Scientist: What surface does this minibinder cover? The target is an HTH HARE-type domain-containing protein from Phycisphaerales.

Target sequence: MSRALVRVSYQDLVAEMRRRQRSVGALEAKRAKLLKQLRELDRTIKTLAGKGTGAPSARGGGRAKNAMTLTQALEKVLSNKTMTVTDAADAVKDAGYRTNSNNFRTQVNIALIKSGKFKRVGRGQYTVK

Starting binder: PSKEEVKRILLLFYVAEFKAEVDATPMSESERATLLAFGDTLADMDDPDHIAEALETNPADISKFSSRLGRIMNEMIAVLRAN

Structure prediction before any mutation:
Amino acid sequence: MSRALVRVSYQDLVAEMRRRQRSVGALEAKRAKLLKQLRELDRTIKTLAGKGTGAPSARGGGRAKNAMTLTQALEKVLSNKTMTVTDAADAVKDAGYRTNSNNFRTQVNIALIKSGKFKRVGRGQYTVK
Amino acid sequence: PSKEEVKRILLLFYVAEFKAEVDATPMSESERATLLAFGDTLADMDDPDHIAEALETNPADISKFSSRLGRIMNEMIAVLRAN
């Protein structure tokens, strides 16, 4: 039995929204309590150990790029063509795009939606703008 | 509130739930980054039909990590397609 097939009314949507809004209120109250406890702990630490800060952790954001980005590879395979996400993922791999990703189709889905280089022309079908 | 406003609010709650489940699910850092980016993509999209379609595209690519991820995606689709 699938709840996804049940017709959802406006009133059902509002009820679910309000339920979730109430849940956020409970979490905010818990957060406020934990912050109070943290402040009390910090005072105790300060009294016993003096001033100290944790070492920050920073990661560099840059990565070596391969010779062609996924977006560029998609532009190439979709030039004058229309494909689904699955077909586009297969086409870029067939054209030599290297990936070992277990969720590559999701990466392609994101790229087709977010890059600004593609238009949706049918159900799940994309081409170059 | 309008139906579109209610759908938007619920979508954002479900995206937050999706991202929390991704963080709680064992997977590689690369897989996690992709799924978190997918959640952010859904939150940035404006067209409910396009969002629902993105969710329906290769759902096994995501639900293989957790059946709960699959259920969250299905709940988003149901909200987005509600009349």
């Amino acid at each position: 039995m699938s709840r996804a097939l049940v017709r959802v009314s406006y009133q059902d949507l509002v009820a679910e929204m309000r339920r979730r809004q109430r849940s956020v209120g409970a979490l905010e109250a818990k957060r406020a309590k934990l912050l109070k406890q943290l402040r009390e702990l910090d005072r105790t630490i300060k009294t016993l150990a003096g001033k100290g800060t944790g070492a920050p952790s920073a990661r560099g954001g840059g990565r070596a790029k391969n010779a062609m980005t996924l977006t560029q590879a998609l532009e190439k395979v979709l030039s004058n063509k229309t494909m689904t996400v699955t077909d586009a993922a297969d086409a870029v791999k067939d054209a030599g795009y290297r990936t070992n990703s277990n969720n590559f189709r999701t990466q392609v889905n994101i790229a087709l939606i977010k890059s600004g280089k593609f238009k949706r022309v049918g159900r799940g079908q994309y081409t170059v703008k | 509130p309008s139906k579109e406003e209610v759908k938007r609010i619920l979508l954002l709650f479900y995206v937050a739930e999706f991202k929390a489940e991704v963080d709680a699910t064992p997977m590689s850092e690369s897989e996690r980054a992709t799924l978190l980016a997918f959640g952010d993509t859904l939150a940035d999209m404006d067209d409910p039909d396009h969002i629902a379609e993105a969710l329906e595209t290769n759902p096994a690519d995501i639900s293989k990590f957790s059946s709960r991820l699959g259920r969250i995606m299905n709940e988003m689709i149901a909200v987005l397609r509600a009349n």

Colleague: It covers a long helix near the target's N-terminus and a patch near the C-terminus, both mixing hydrophobic and basic side chains. All structures here are computer models, and every effect on binding is predicted from them, not measured.

Scientist: With the starting binder as the template, what does Phe13 to Lys do?

Colleague: That mutant comes out far behind in the prediction. The ring lies against the target's Arg20, Gln21 and Val24, and with lysine no reliable complex emerges. A positive charge beside Arg20 is probably unwelcome.

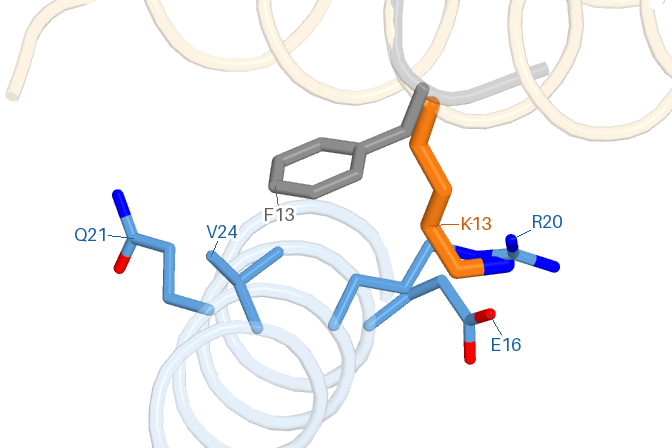
Phe13 to Lys, overlaid on the template's pose near target Arg20, Gln21 and Val24, with the old side chain gray, the new orange and target residues blue. Only one of the repeated predictions is pictured each time, with dashes for its possible hydrogen bonds; the description keeps to bonds found in a majority of the models.

Scientist: And Thr34 to Met?

Colleague: It underperforms badly in silico. This helix 2 threonine nestles against the target's Asn103, Thr106 and Gln107, hydrogen-bonding to the last. Methionine yields no dependable placement, perhaps because it is longer and lacks the hydroxyl.

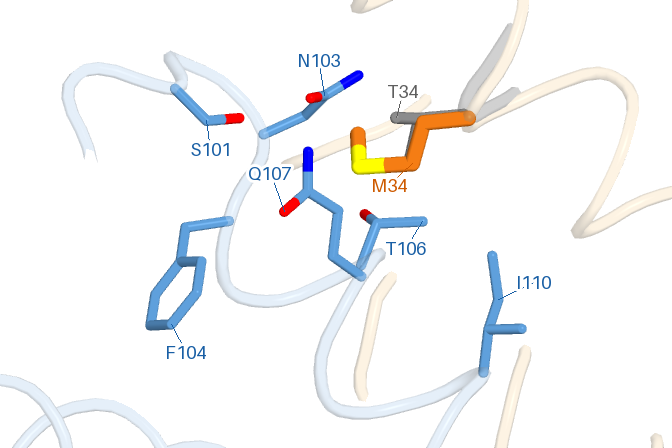
Thr34 to Met, overlaid on the template's pose near target Asn103, Thr106 and Gln107.

Scientist: What about Lys3 to Arg, Phe13 to Asp and Ser30 to Glu together?

Colleague: This mutant comes out ahead in the prediction and becomes the template. Arg3 rests on the target's Tyr10, as lysine did. Asp13 trades the ring's broader packing for a salt bridge with target Arg20. Glu30 hydrogen-bonds to target Ser101 and Gln107, where serine only grazed Gln107. Acids plausibly suit this basic surface, but no single replacement can take the credit.

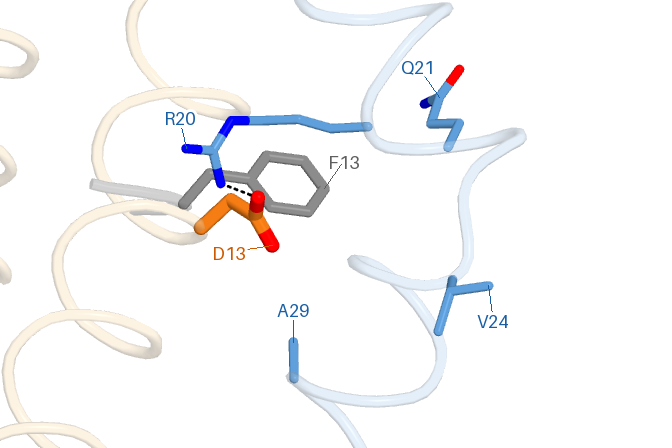
Phe13 to Asp, with target Arg20, Gln21 and Val24.

Scientist: How does Val6 to Ile fare?

Colleague: It is about level in silico, so the template stays. Both side chains touch the target's Leu13 and Met17 from helix 1. Isoleucine exchanges target Val14 for Tyr10, apparently an even trade.

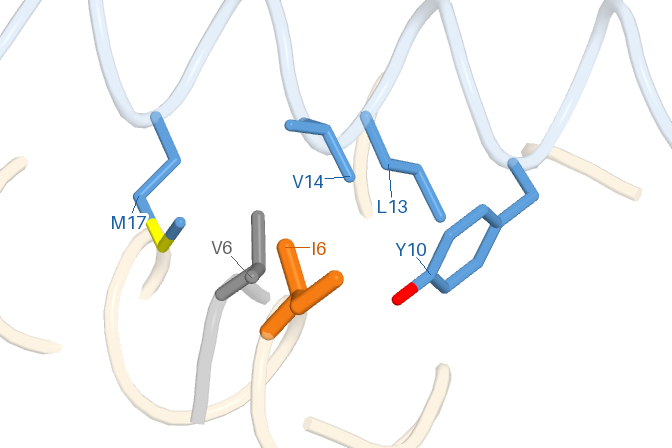
Val6 to Ile, with target Tyr10, Leu13, Val14 and Met17.

Scientist: Glu53 to Gln?

Colleague: The prediction puts it far behind. In helix 3, glutamate forms a salt bridge with the target's Arg120, lies against Arg123 and Gly124, and hydrogen-bonds to the Gly124 backbone. Glutamine manages only a hydrogen bond to Arg120. The shapes are similar, so the charge likely matters.

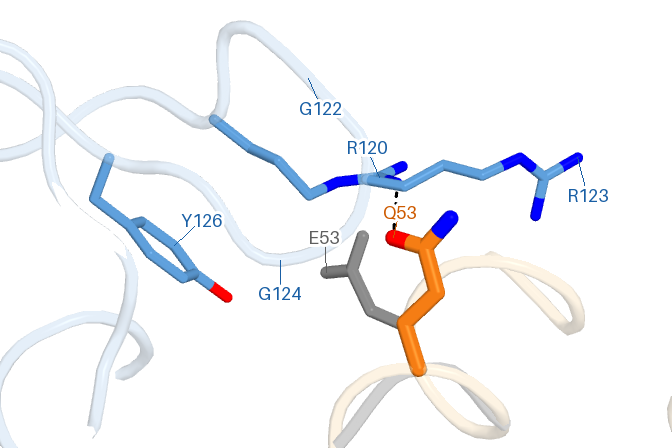
Glu53 to Gln, with target Arg120, Arg123 and Gly124.

Scientist: What happens with the binder's Leu35 to Ser?

Colleague: It outperforms the template in silico and takes its place. Leucine only brushes the target's Asn103 and Thr106, whereas serine hydrogen-bonds to Asn103. Nearby, binder Glu31 gains a bond to the target's Asn102 backbone, though Thr34 loses its bond to target Gln107. A small hydroxyl seems to suit this polar patch.

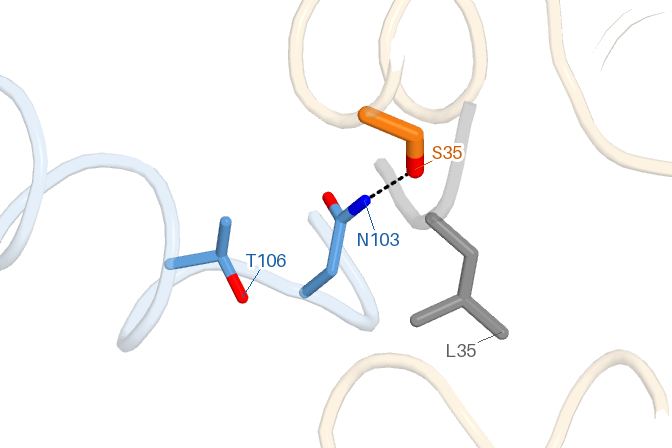
Leu35 to Ser, with target Asn103 and Thr106.

Scientist: And Val6 to Ile on this template?

Colleague: Here it comes out far behind in the prediction. Valine now touches the target's Tyr10, Leu13, Val14 and Met17, and isoleucine misses Met17. The binder shifts, taking Lys7 and Leu10 off target Leu13 and breaking Asp13's salt bridge. Given the earlier tie, the extra methyl's effect seems to depend on context.

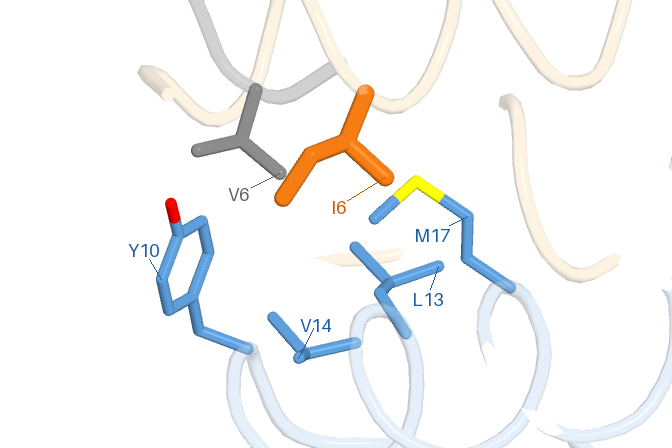
Val6 to Ile, with target Tyr10, Leu13, Val14 and Met17.

Scientist: What does Phe38 to Ile give?

Colleague: A mutant that underperforms heavily in silico. The helix 2 ring covers the target's Thr106 and Ile110, and isoleucine leaves the binder without a credible pose. Hydrophobicity alone may not replace a broad, flat surface.

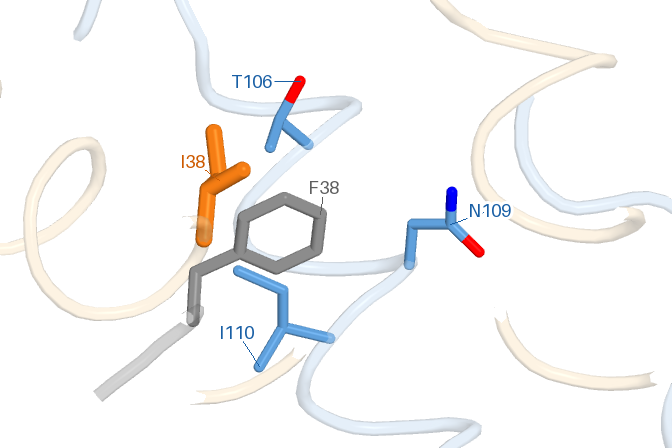
Phe38 to Ile, overlaid on the template's pose near target Thr106 and Ile110.

Scientist: How about Tyr14 to Leu, His50 to Gln and Asn83 to Gln?

Colleague: Together they come out behind in the prediction. Leu14 still touches the target's Arg20 but loses tyrosine's hydrogen bond to Glu16. Gln50 stays on target Arg120 but loses histidine's bond to Tyr126. Gln83 gives up a backbone hydrogen bond with target Val8. Any of these losses could contribute.

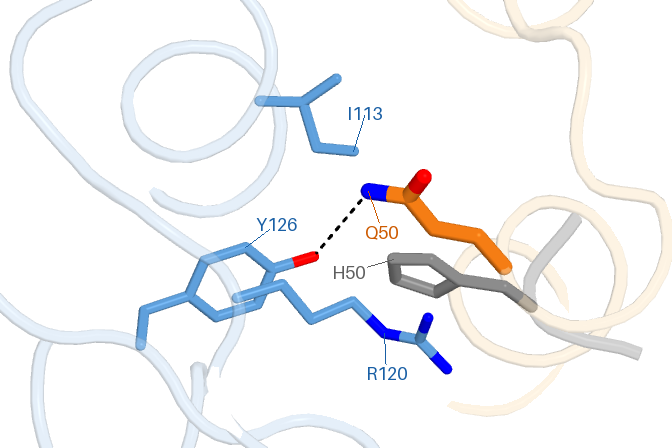
His50 to Gln, with target Arg120 and Tyr126.

Scientist: And Val6 to Ile with His50 to Gln and Ala52 to Glu?

Colleague: In silico it roughly ties the template, which stays. Ile6 loses the target's Val14, while Gln50 keeps the Tyr126 bond this time. Glu52 skims target Arg123, where alanine had no lasting contact, and binder Glu56 gains a salt bridge to that arginine. Gains and losses may cancel.

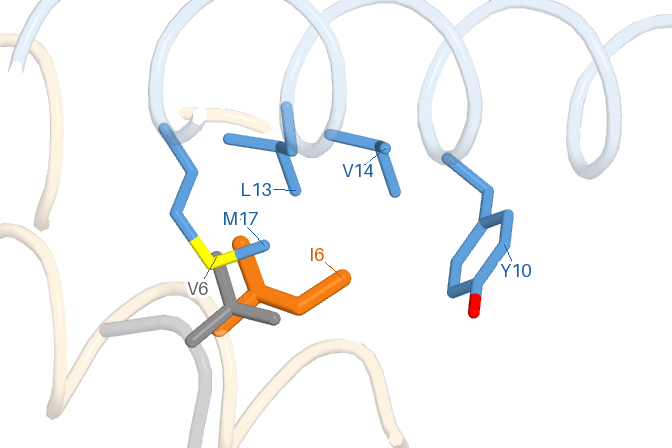
Val6 to Ile, with target Tyr10, Leu13, Val14 and Met17.

Scientist: What about Asn83 to Gln alone?

Colleague: It underperforms in silico. The binder's last residue loses its backbone bond with the target's Val8, and the pose moves, pulling Lys7 and Leu10 off target Leu13. The contacts don't explain why a longer side chain disturbs a backbone bond.

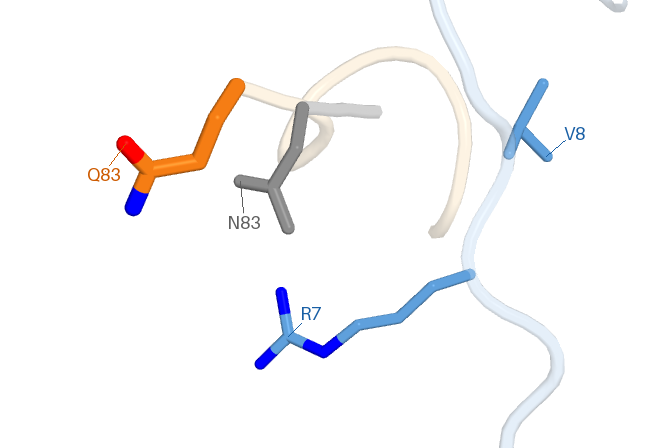
Asn83 to Gln, with target Arg7 and Val8.

Scientist: And Tyr14 to Leu alone?

Colleague: The prediction is essentially unchanged, and so is the template. Leucine keeps the packing on the target's Arg20 without bonding to Glu16, and binder Glu75 gains a salt bridge to Arg20. The hydroxyl looks dispensable, which points to Asn83 to Gln as the likelier liability when they were combined.

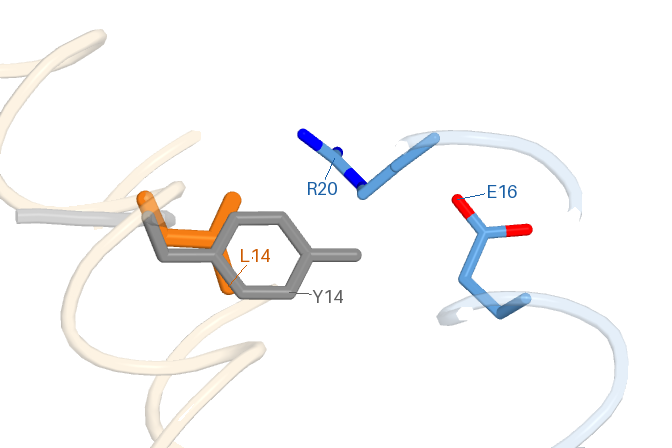
Tyr14 to Leu, with target Glu16 and Arg20.

Scientist: How do Leu10 to Ala, Asp61 to Glu and Ala78 to Asp do?

Colleague: They come out far behind in the prediction, with no trustworthy complex. Leu10 normally packs against the target's Leu13, Glu16 and Met17. Asp61, in helix 4, forms a salt bridge with target Arg105 and hydrogen-bonds to Thr106. Ala78 just touches target Val8. Lost packing, an overlong acid or charge beside a hydrophobic residue could each be responsible.

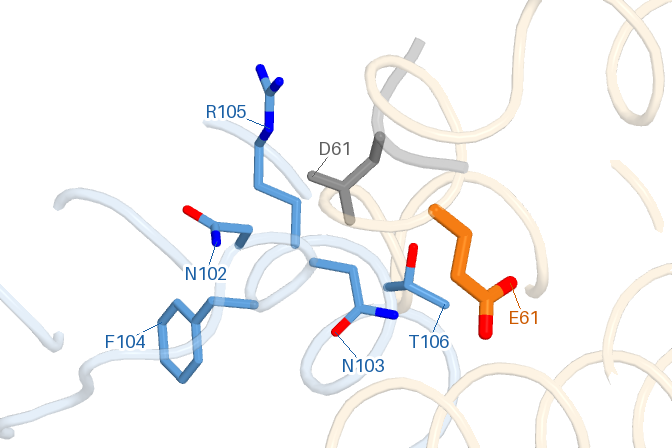
Asp61 to Glu, overlaid on the template's pose near target Asn103, Arg105 and Thr106.

Scientist: Asn58 to Gln, Ala82 to Val and Asn83 to Trp?

Colleague: That mutant underperforms by a wide margin in silico. Gln58 loses asparagine's hydrogen bond to the target's Thr86 and its packing on Arg105. Val82 leaves target Val8 and Leu13, and Trp83 lands on Leu13 instead of bonding to Val8. All are larger loop residues and the binder shifts, so crowding is plausible, though the blame can't be divided.

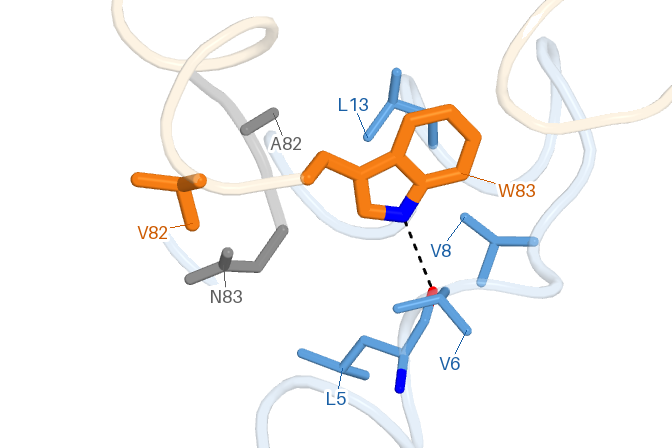
Asn83 to Trp and Ala82 to Val, with the template overlaid on the new pose near target Val8 and Leu13.

Scientist: What does Glu53 to Gln do on the current template?

Colleague: Again it comes out far behind in the prediction. Without the glutamate that pairs with the target's Arg120 and bonds to Gly124, no convincing pose forms, which strengthens the case for charge here.

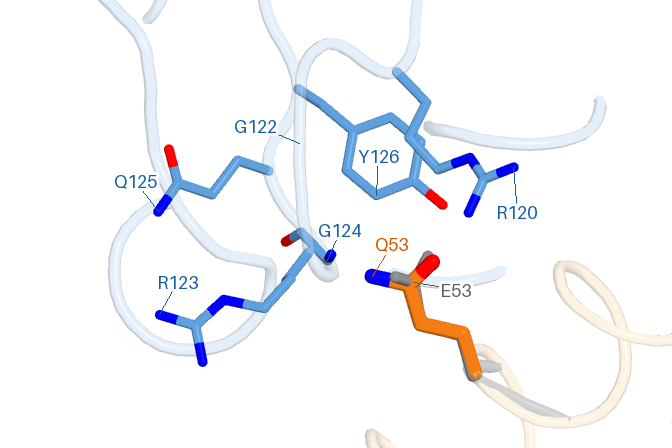
Glu53 to Gln, overlaid on the template's pose near target Arg120, Arg123 and Gly124.

Scientist: And Ala24 to Ser?

Colleague: In silico, it underperforms sharply. Alanine's methyl rests on the target's Leu35, and serine doesn't hold that contact. Further back along helix 1, Val6, Lys7 and Leu10 also lose packing. A hydroxyl may be a poor match for this hydrophobic spot.

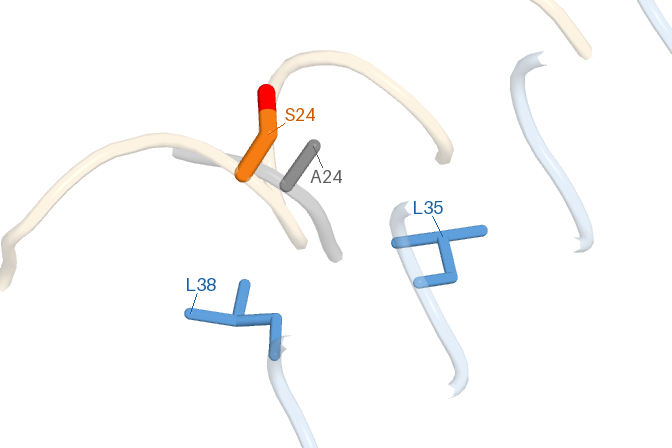
Ala24 to Ser, with target Leu35 and Leu38.

Scientist: Which design is best overall?

Colleague: The template carrying Lys3 to Arg, Phe13 to Asp, Ser30 to Glu and Leu35 to Ser. It comes out far ahead of the starting binder in the prediction, with a confidently modelled interface.

Its sequence: PSREEVKRILLLDYVAEFKAEVDATPMSEEERATSLAFGDTLADMDDPDHIAEALETNPADISKFSSRLGRIMNEMIAVLRAN

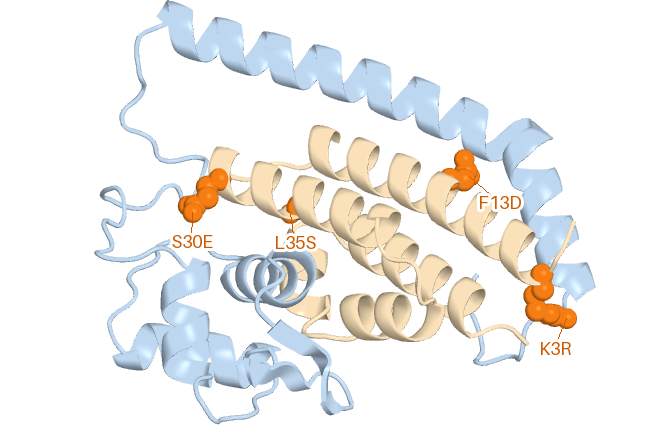
The final complex, with the target pale blue, the binder pale orange and side chains that differ from the start as orange spheres.

Scientist: So what does this target want from a binder?

Colleague: Along the target's long helix, the predictions favor nonpolar side chains: binder Val6 and Leu10 against target Leu13 and Met17, and Ala24 against target Leu35. On the C-terminal patch they favor Phe38's ring over target Ile110, with small hydroxyl-bearing residues, Thr34 and Ser35, beside target Asn103. They also favor acids facing the target's arginines: Glu53 at Arg120 most clearly, and probably Asp13 at Arg20 and Asp61 at Arg105. The evidence for Leu10, Asp13 and Asp61 comes only from combined replacements.

Binder position 14 tolerates leucine, while isoleucine at 6 is risky. The predictions argue against lysine at 13, a hydroxyl at 24, methionine at 34, losing the ring at 38, neutralizing 53 and enlarging Asn83.